# Antibody Fv mutations against a tetratricopeptide repeat protein 1-like target

Target, tetratricopeptide repeat protein 1-like from Pentapetalae: MHLNKEKYDNTVKECTKALDLNPVYIKALVRRGEAHEKLEHFEEAIADMKKILEIDPSNDQARKAIRRLEPLAAEKREMMKR

Starting Fv (H: heavy, L: light, each numbered sequentially; target residues have no prefix): VH: QVQLQESGPGLVKPSETLSLTCTVSGGSISSRTASWGWIRQPPGKGLEWIGSIDHRGRTNYNPSLKSRVTISVDTSKNQFSLKMNSMTAADTAVYYCARAYAIRKYPSGSGRSYFFLYWGQGTLVTVSS VL: QSALTQPPSVSGAPGQRVAISCTGSSANIGEFVLVHWYQQLPRTAPKLLIYGNNQRASGVPDRFSGSQSGTSASLVITGLQPEDEADYFCQSTDSSTGVNVFGTGTKVTVL

Backbone model:
């Protein structure tokens, strides 16, 4: 658990540096979104997928990811209220 | 998806001021990763960048036009605008609004460049007496 | 000098390879400058094809490619198709002034 979290935190950091250089780099958005999902940062993952769709509206991977992630984000919000 | 639409008069008399508006939909004009530009093209000729404005209201203008150009943003309407004074027949062109992104070659900040990903359909402005 | 120079026209038969050059000063094409390419079909707005020297925009076929070396950049179209008949513009940001500069434009004719 500790090593897995560090791996995904490092991926988020590296992808963020790449996106500072090239803000339309879809591969970095995919990688960062996947790392965010592994960290259970579902809203951040959805935000990265939405950026992909802004750049490429035909991206099925991003659209499918949003459909999968939205219930997870909603479930986490409900759990946090309790 | 982001869409841009130019609006304004198609006919301007010599010496008068051109005023154009670009309406942005499918995205926020306040996006911190984008800037907003105006580019024109005289009929049958090439493209000329007029100027750009970023999310903080900072402008950059083509030096050849700077003395008579003002670009502004209205965040409440999700719009940005072009005003160009002292129009002449040489200013007859199709005017495009566009969304620009900054890309950098090196982390140091050197090699910064802008490209225009989303364009409006363009509006013809004719300057005629 | 500060403008990007392109050949006025190039032509090729369907299936052939054509290349469009874009040359400028070291301030607007060089080691510290990235070049972008646009296609403009008749009576339409320009469309981004290539950005950052060699990155294809979303939806652009892989028969379009870009490169940069020295103070020159190149757009290559392989497998030329009738729908590729258009005007093509390079563009960069001058590293000394921050001014966005377009190339003079190249008309591609498909024979």
């Amino acid at each position: 658990m500790h090593l897995n979290k560090e791996k995904y935190d490092n991926t988020v950091k590296e992808c963020t540096k790449a996106l500072d250089l090239n803000p339309v780099y879809i591969k970095a958005l995919v990688r960062r979104g996947e790392a965010h999902e592994k960290l259970e940062h579902f809203e951040e993952a959805i935000a990265d997928m939405k950026k992909i769709l802004e750049i490429d509206p035909s991206n099925d991977q991003a659209r499918k990811a949003i459909r999968r992630l939205e219930p997870l984000a909603a479930e986490k919000r409900e759990m946090m209220k309790r | 998806q982001v869409q841009l639409q130019e609006s304004g008069p198609g006919l301007v008399k010599p010496s008068e001021t051109l005023s154009l508006t670009c309406t942005v939909s499918g995205g926020s004009i306040s996006s911190r990763t984008a800037s907003w530009g105006w580019i024109r093209q005289p009929p049958g000729k090439g493209l000329e960048w007029i100027g750009s404005i970023d999310h903080r209201g900072r402008t950059n203008y083509n030096p050849s036009l700077k003395s008579r150009v003002t670009i502004s943003v209205d965040t409440s309407k999700n719009q940005f605008s072009l005003k160009m004074n002292s129009m002449t027949a040489a200013d007859t062109a199709v005017y495009y609004c566009a969304r620009a992104y900054a890309i950098r070659k090196y982390p140091s900040g050197s090699g910064r460049s802008y490209f225009f990903l989303y364009w409006g359909q363009g509006t013809l402005v004719t300057v005629s007496s | 000098q500060s403008a990007l120079t392109q050949p006025p026209s190039v032509s090729g038969a369907p299936g052939q390879r054509v290349a469009i050059s874009c040359t400028g000063s070291s301030a607007n094409i060089g080691e510290f400058v990235l070049v972008h390419w646009y296609q403009q079909l008749p009576r339409t707005a320009p469309k981004l094809l290539i950005y950052g020297n060699n990155q294809r925009a979303s939806g652009v076929p892989d028969r379009f490619s870009g490169s940069q070396s020295g103070t020159s950049a190149s757009l290559v179209i392989t497998g030329l198709q009738p729908e590729d008949e258009a005007d093509y513009f390079c563009q960069s940001t001058d590293s000394s002034t921050g001014v966005n500069v377009f190339g003079t434009g190249t008309k591609v004719t498909v024979l």

All structures and effects described here are computed predictions and may differ from real binding.

## CDR-H3 and its surroundings

Trial 1 introduces H:Y106V in CDR-H3 of the starting design, which has no reliable pose and hence no assignable contacts. Computed binding goes down. The variant cannot be placed reliably either, leaving no structural explanation, and the starting sequence remains the working design.

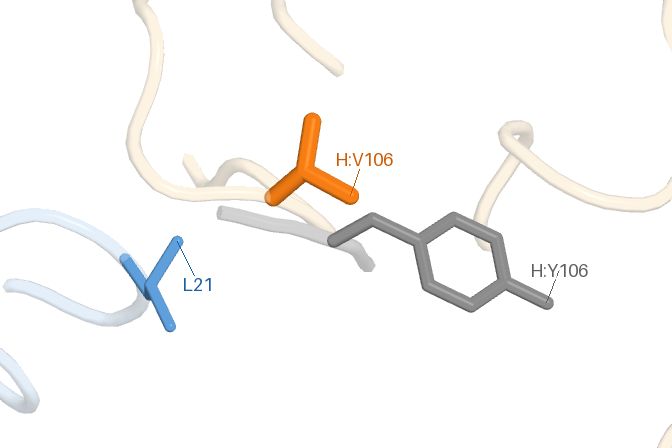
H:Y106V near target L21, with the old side chain gray, the new one orange and target residues blue. These views use one predicted model apiece and draw its polar contacts as dashes; some don't hold up in repeat predictions, and the text doesn't count them.

Trial 2 applies H:Y118F at the end of CDR-H3, again with no contacts known for the old residue. The mutation is predicted to improve binding and enters the working design. A defined pose emerges, with H:F118 against E54 and I55 of a target helix. Removing the hydroxyl may let the ring settle on these residues without burying a polar group.

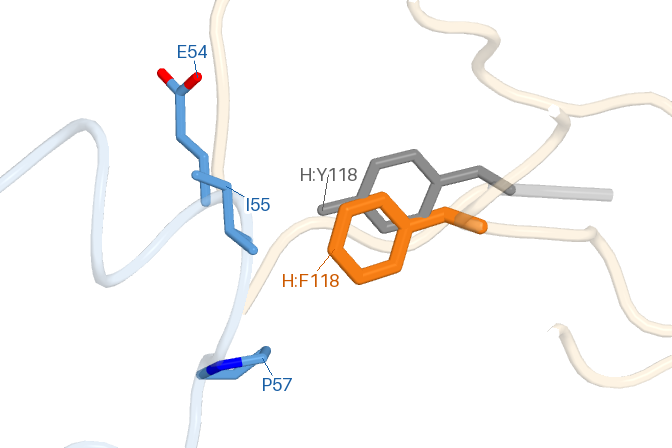
H:Y118F with target E54, I55 and P57.

Trial 3 combines H:Y101L+H:Y106F in CDR-H3. H:Y101 rests on target loop residues P23 and V24, while H:Y106 only grazes L21. The pair is strongly disfavored by the calculation and is dropped. The pose becomes uncertain. Losing the better-packed ring at H:101 is the likelier cause, although this trial cannot separate the two mutations.

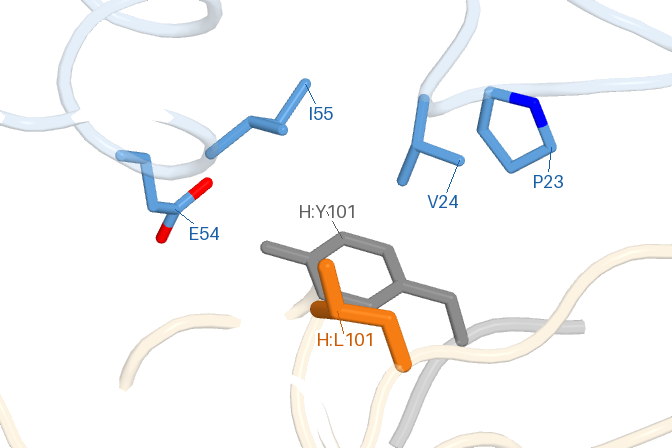
H:Y101L with target P23, V24, E54 and I55.

In trial 4, H:R99I+L:Q55S replaces a CDR-H3 arginine that forms a salt bridge with E54 and a CDR-L2 glutamine with no consistent target contact. The variant is expected to be a weaker binder and is set aside. It has no dependable pose. Isoleucine cannot pair with a carboxylate, which plausibly explains the decline, but neither mutation is tested alone.

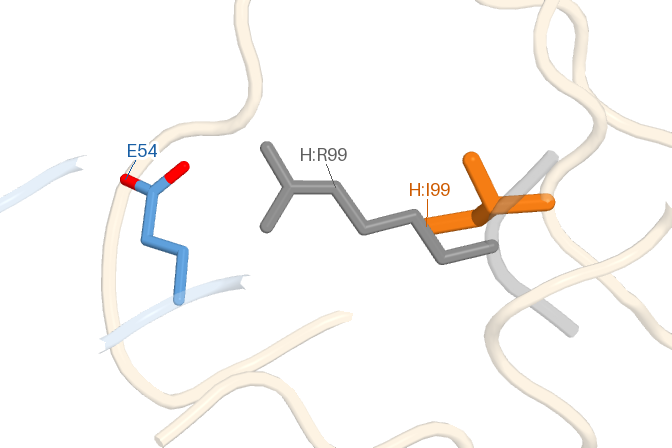
H:R99I with target E54.

Trial 5, H:P107R, replaces a CDR-H3 proline in marginal contact with L21. Computed binding is essentially unchanged, and the proline stays. The arginine does form a salt bridge with D20. Its benefit may be offset by the cost of desolvating the charges or by losing proline's restraint on the loop.

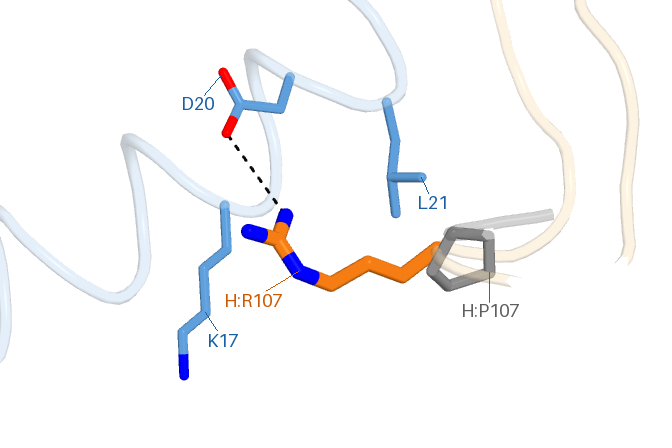
H:P107R with target K17, D20 and L21.

Trial 6 makes H:Y101S alone, altering the residue that covers P23 and V24. This variant is predicted to bind much more weakly and is discarded. No reliable pose remains. Serine keeps a hydroxyl but lacks the ring's reach and surface, suggesting that a hydroxyl alone cannot do tyrosine's job here.

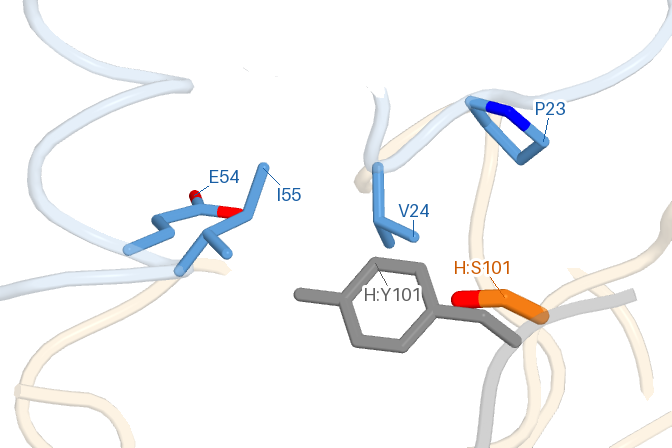
H:Y101S with target P23, V24, E54 and I55.

Trial 7 changes two CDR-H3 phenylalanines through H:F115D+H:F118I. The first lies against V24, and the second against E54 and I55. The combination is predicted to impair binding, so both rings stay. The model no longer settles on a pose. A carboxylate would be a poor neighbor for nonpolar V24, and branched isoleucine may not reproduce flat ring packing; either could be responsible.

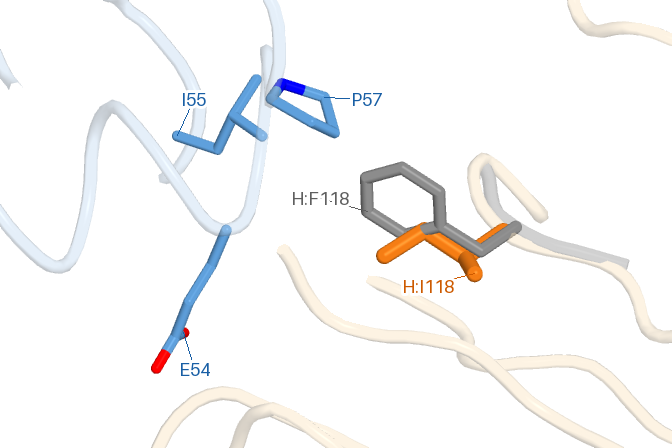
H:F118I with target E54, I55 and P57, the variant overlaid on the earlier design's pose.

## CDR-H1, CDR-H3 and the light-chain framework

Trial 8, H:T33V, alters a CDR-H1 threonine that sits against P23. Computed binding falls, and the mutation is not kept. The pose is again uncertain. Valine has nearly the same shape but a methyl in place of the hydroxyl, so a polar group may be useful here, although no hydrogen bond to the target accounts for that preference.

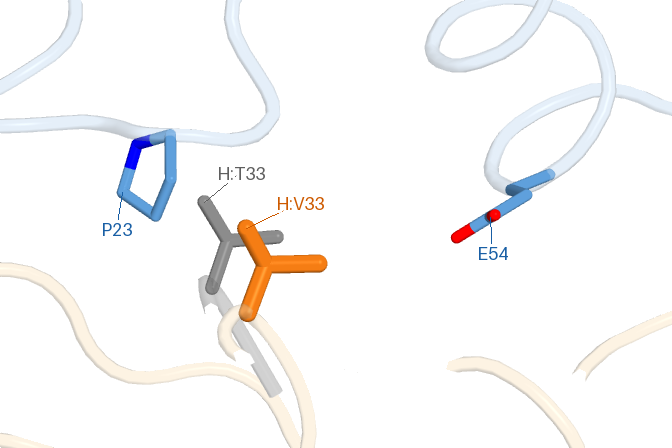
H:T33V with target P23 and E54.

Trial 9 pairs H:T33D+H:L117Y. H:T33 contacts P23, and H:L117 in CDR-H3 contacts I55. The variant is expected to be a much stronger binder and becomes the working design.

H:Y117 now lies against V24, while H:D33 only brushes P23. H:F118 loses its close packing with E54, and L:S58 loses both packing and a hydrogen bond with D56. The interface appears to shift, perhaps because the larger ring covers V24 well. Aspartate also keeps H:33 polar, and the gain cannot be assigned to either mutation alone.

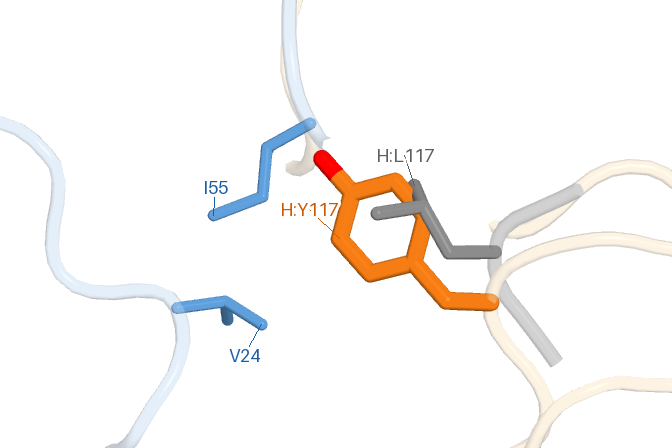
H:L117Y with target V24 and I55.

Trial 10 introduces H:I103Q+L:Y51F. H:I103 in CDR-H3 touches N22, while framework residue L:Y51 hydrogen-bonds to N22 and lies against N22 and V24. The calculation favors the pair, and both are carried forward.

H:Q103 hydrogen-bonds to the L21 backbone and packs with L21 and P23. L:F51 retains the tyrosine's packing without its hydrogen bond. Elsewhere, new hydrogen bonds join the H:V2 and E54 backbones, H:S31 and E54, and the H:R32 backbone and K51. H:R104 loses a backbone hydrogen bond with L21, and H:F115 leaves V24. Glutamine plausibly helps by offering an amide to exposed backbone, though the light-chain mutation may contribute too.

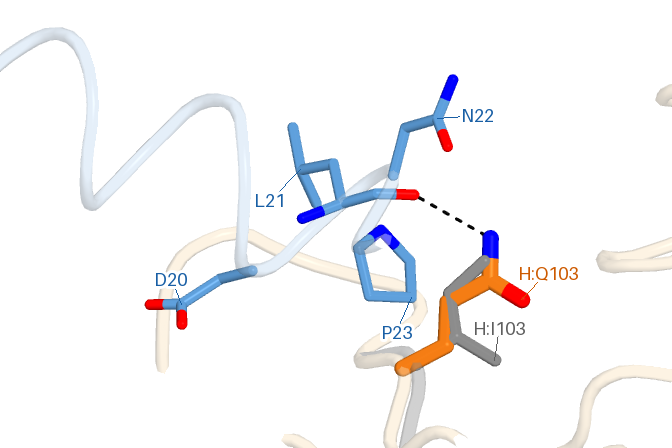
H:I103Q with target D20, L21, N22 and P23, the old binder overlaid on the new pose.

## The heavy-chain surface facing P23, V24 and E54

Trial 11 tests H:Y101H, where tyrosine still covers P23 and V24. Computed binding drops sharply, and the working design is unchanged. The variant lacks a credible pose. Histidine is aromatic but smaller and more polar, so aromaticity alone seems insufficient for this nonpolar patch.

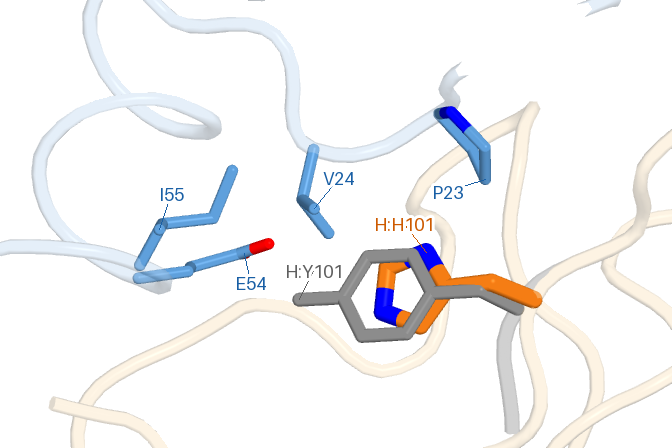
H:Y101H with target P23, V24, E54 and I55.

Trial 12 replaces the same tyrosine over P23 and V24 through H:Y101R. It is predicted to impair binding severely and is not adopted. The pose is likewise unresolved. Arginine has ample length, but a flexible, charged side chain is probably a poor substitute for a broad ring against proline and valine.

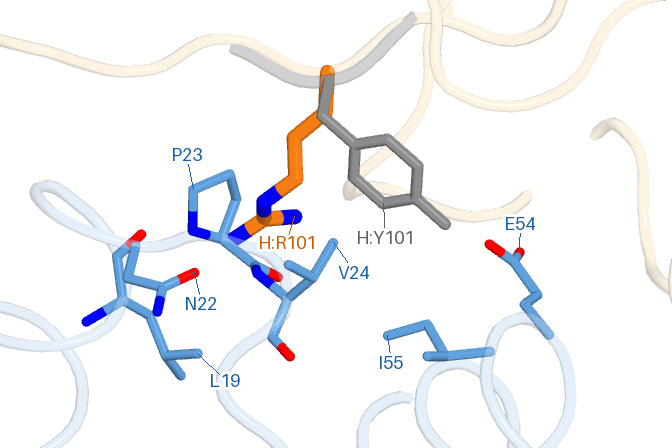
H:Y101R with target L19, N22, P23, V24, E54 and I55, the variant overlaid on the earlier design's pose.

In trial 13, H:G26I adds a side chain to a CDR-H1 glycine that lightly touches L53 and E54. The calculation shows no clear preference, and glycine is retained. Isoleucine makes no persistent target contact, so its extra nonpolar surface apparently goes unused.

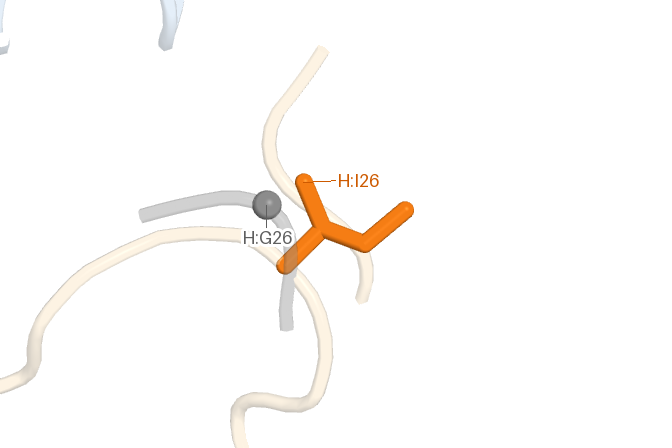
H:G26I, with no target residue close enough to be drawn.

Trial 14 combines H:Y101M+H:Y106W, replacing the tyrosine on P23 and V24 and the one that skims L21. The variant is expected to be a far weaker binder and is dropped.

Here a pose persists: H:M101 still contacts P23 and V24, and H:W106 remains marginal at L21. However, the hydrogen bonds from H:V2 to E54 and H:R32 to K51 disappear, and H:R99 approaches the like-charged K51, while H:R104 gains packing with D20. Together with the other H:101 variants, this suggests that tyrosine helps orient the whole interface, though tryptophan may share responsibility.

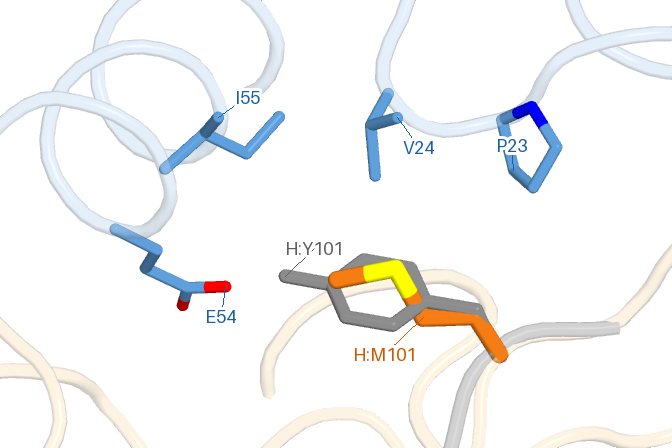
H:Y101M with target P23, V24, E54 and I55.

Trial 15, H:Q103I+H:F118Y, restores two starting residues. H:Q103 bonds to the L21 backbone and contacts L21 and P23; H:F118 now only grazes E54 and I55. Computed binding goes down, so neither reversion is kept.

H:I103 preserves the packing but cannot form the side-chain hydrogen bond, and H:Y118 remains peripheral. H:R32 also loses its bond to K51. New contacts of H:Y101 with K51, H:R104 with D20 and L:Q55 with the L21 backbone evidently do not compensate. The result supports a role for the glutamine amide without isolating it.

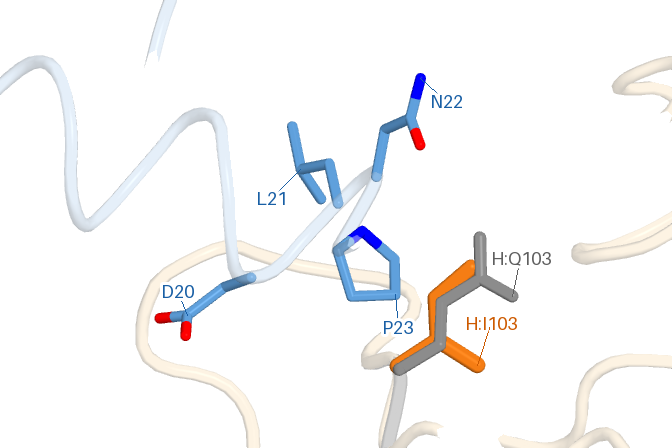
H:Q103I with target D20, L21, N22 and P23.

Trial 16 makes H:F115I, at a ring that now rests on P23. The mutation is heavily disfavored by the calculation, and phenylalanine stays. Isoleucine only just reaches V24. H:Q103 gains contact with N22, and H:R104 packs and hydrogen-bonds with L21, but H:V2, H:S31 and H:R32 lose their hydrogen bonds to E54 and K51. The ring on proline probably helps hold the binder in register, a role that neither isoleucine nor aspartate seems suited to.

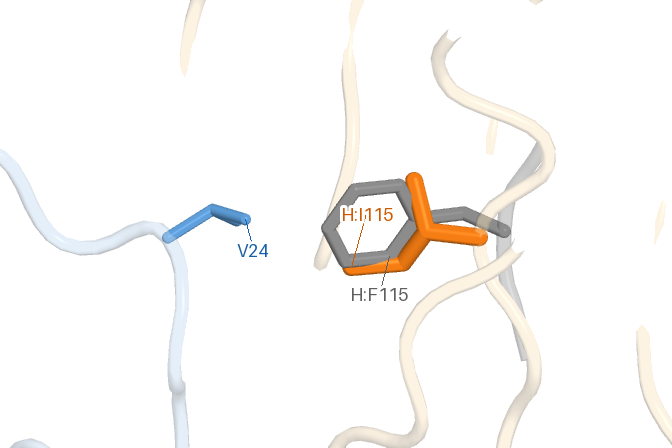
H:F115I with target V24, the old binder overlaid on the new pose.

Trial 17, H:R32T, shortens a CDR-H1 residue whose backbone hydrogen-bonds to K51. The variant is predicted to bind more tightly and becomes the working design. The bond to K51 survives, since it does not require arginine, and H:Q1 gains a backbone-to-backbone hydrogen bond with L53. Removing a bulky positive side chain near K51 may allow a closer fit, although the contacts do not establish this.

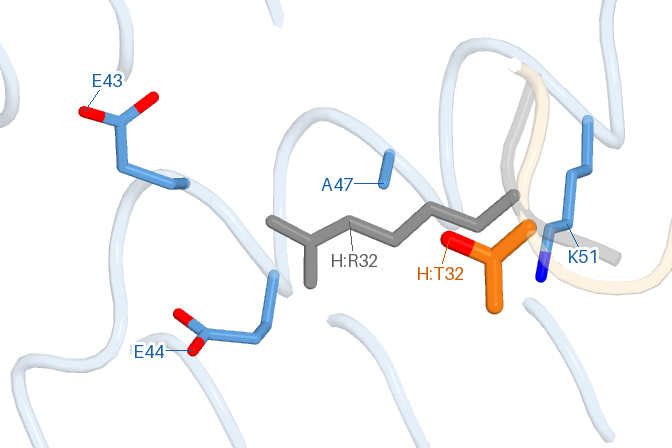
H:R32T with target E43, E44, A47 and K51.

## The resulting interface

The best design overall carries H:R32T+H:T33D+H:I103Q+H:L117Y+H:Y118F+L:Y51F. It has a well-defined modelled interface and is predicted to bind far more tightly than the starting design.

Final sequence: VH: QVQLQESGPGLVKPSETLSLTCTVSGGSISSTDASWGWIRQPPGKGLEWIGSIDHRGRTNYNPSLKSRVTISVDTSKNQFSLKMNSMTAADTAVYYCARAYAQRKYPSGSGRSYFFYFWGQGTLVTVSS VL: QSALTQPPSVSGAPGQRVAISCTGSSANIGEFVLVHWYQQLPRTAPKLLIFGNNQRASGVPDRFSGSQSGTSASLVITGLQPEDEADYFCQSTDSSTGVNVFGTGTKVTVL

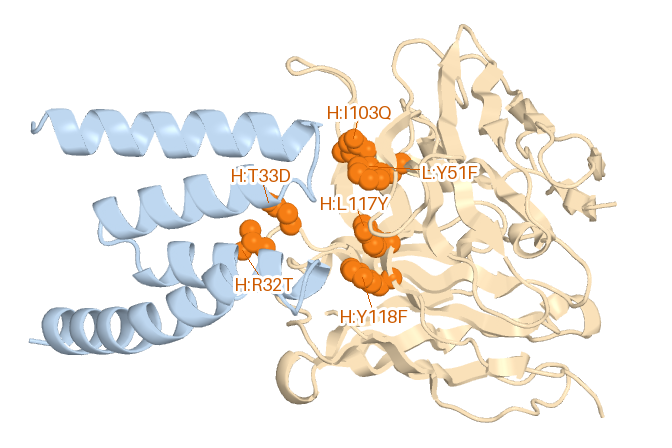
The whole final complex, with the target pale blue, the binder pale orange and side chains that differ from the start as orange spheres.

The predictions favor aromatic coverage of the target's N22–V24 loop: H:Y101 on P23 and V24, H:F115 on P23, H:Y117 on V24, and L:F51 on N22 and V24. The evidence is strongest at H:101 and H:115, where single substitutions sharply lower computed binding. Beside this patch, the favored design has an amide at H:103 for the L21 backbone, H:P107 against L21, and a backbone hydrogen bond between H:R104 and D20.

On the K51–E54 helix, the predictions favor polar partners. E54 takes a salt bridge from H:R99 and a hydrogen bond from H:S31, while the backbones of H:Q1, H:V2 and H:T32 bond to L53, E54 and K51, respectively. Threonine is preferred to arginine at H:32, and phenylalanine to tyrosine at H:118, although that ring ends up peripheral.

The calculations argue against replacing the central rings with small, aliphatic or charged side chains, against histidine at H:101 and valine at H:33, and, less directly, against removing the charge at H:99. Extra bulk at H:26 or an added salt bridge from H:107 brings no predicted advantage.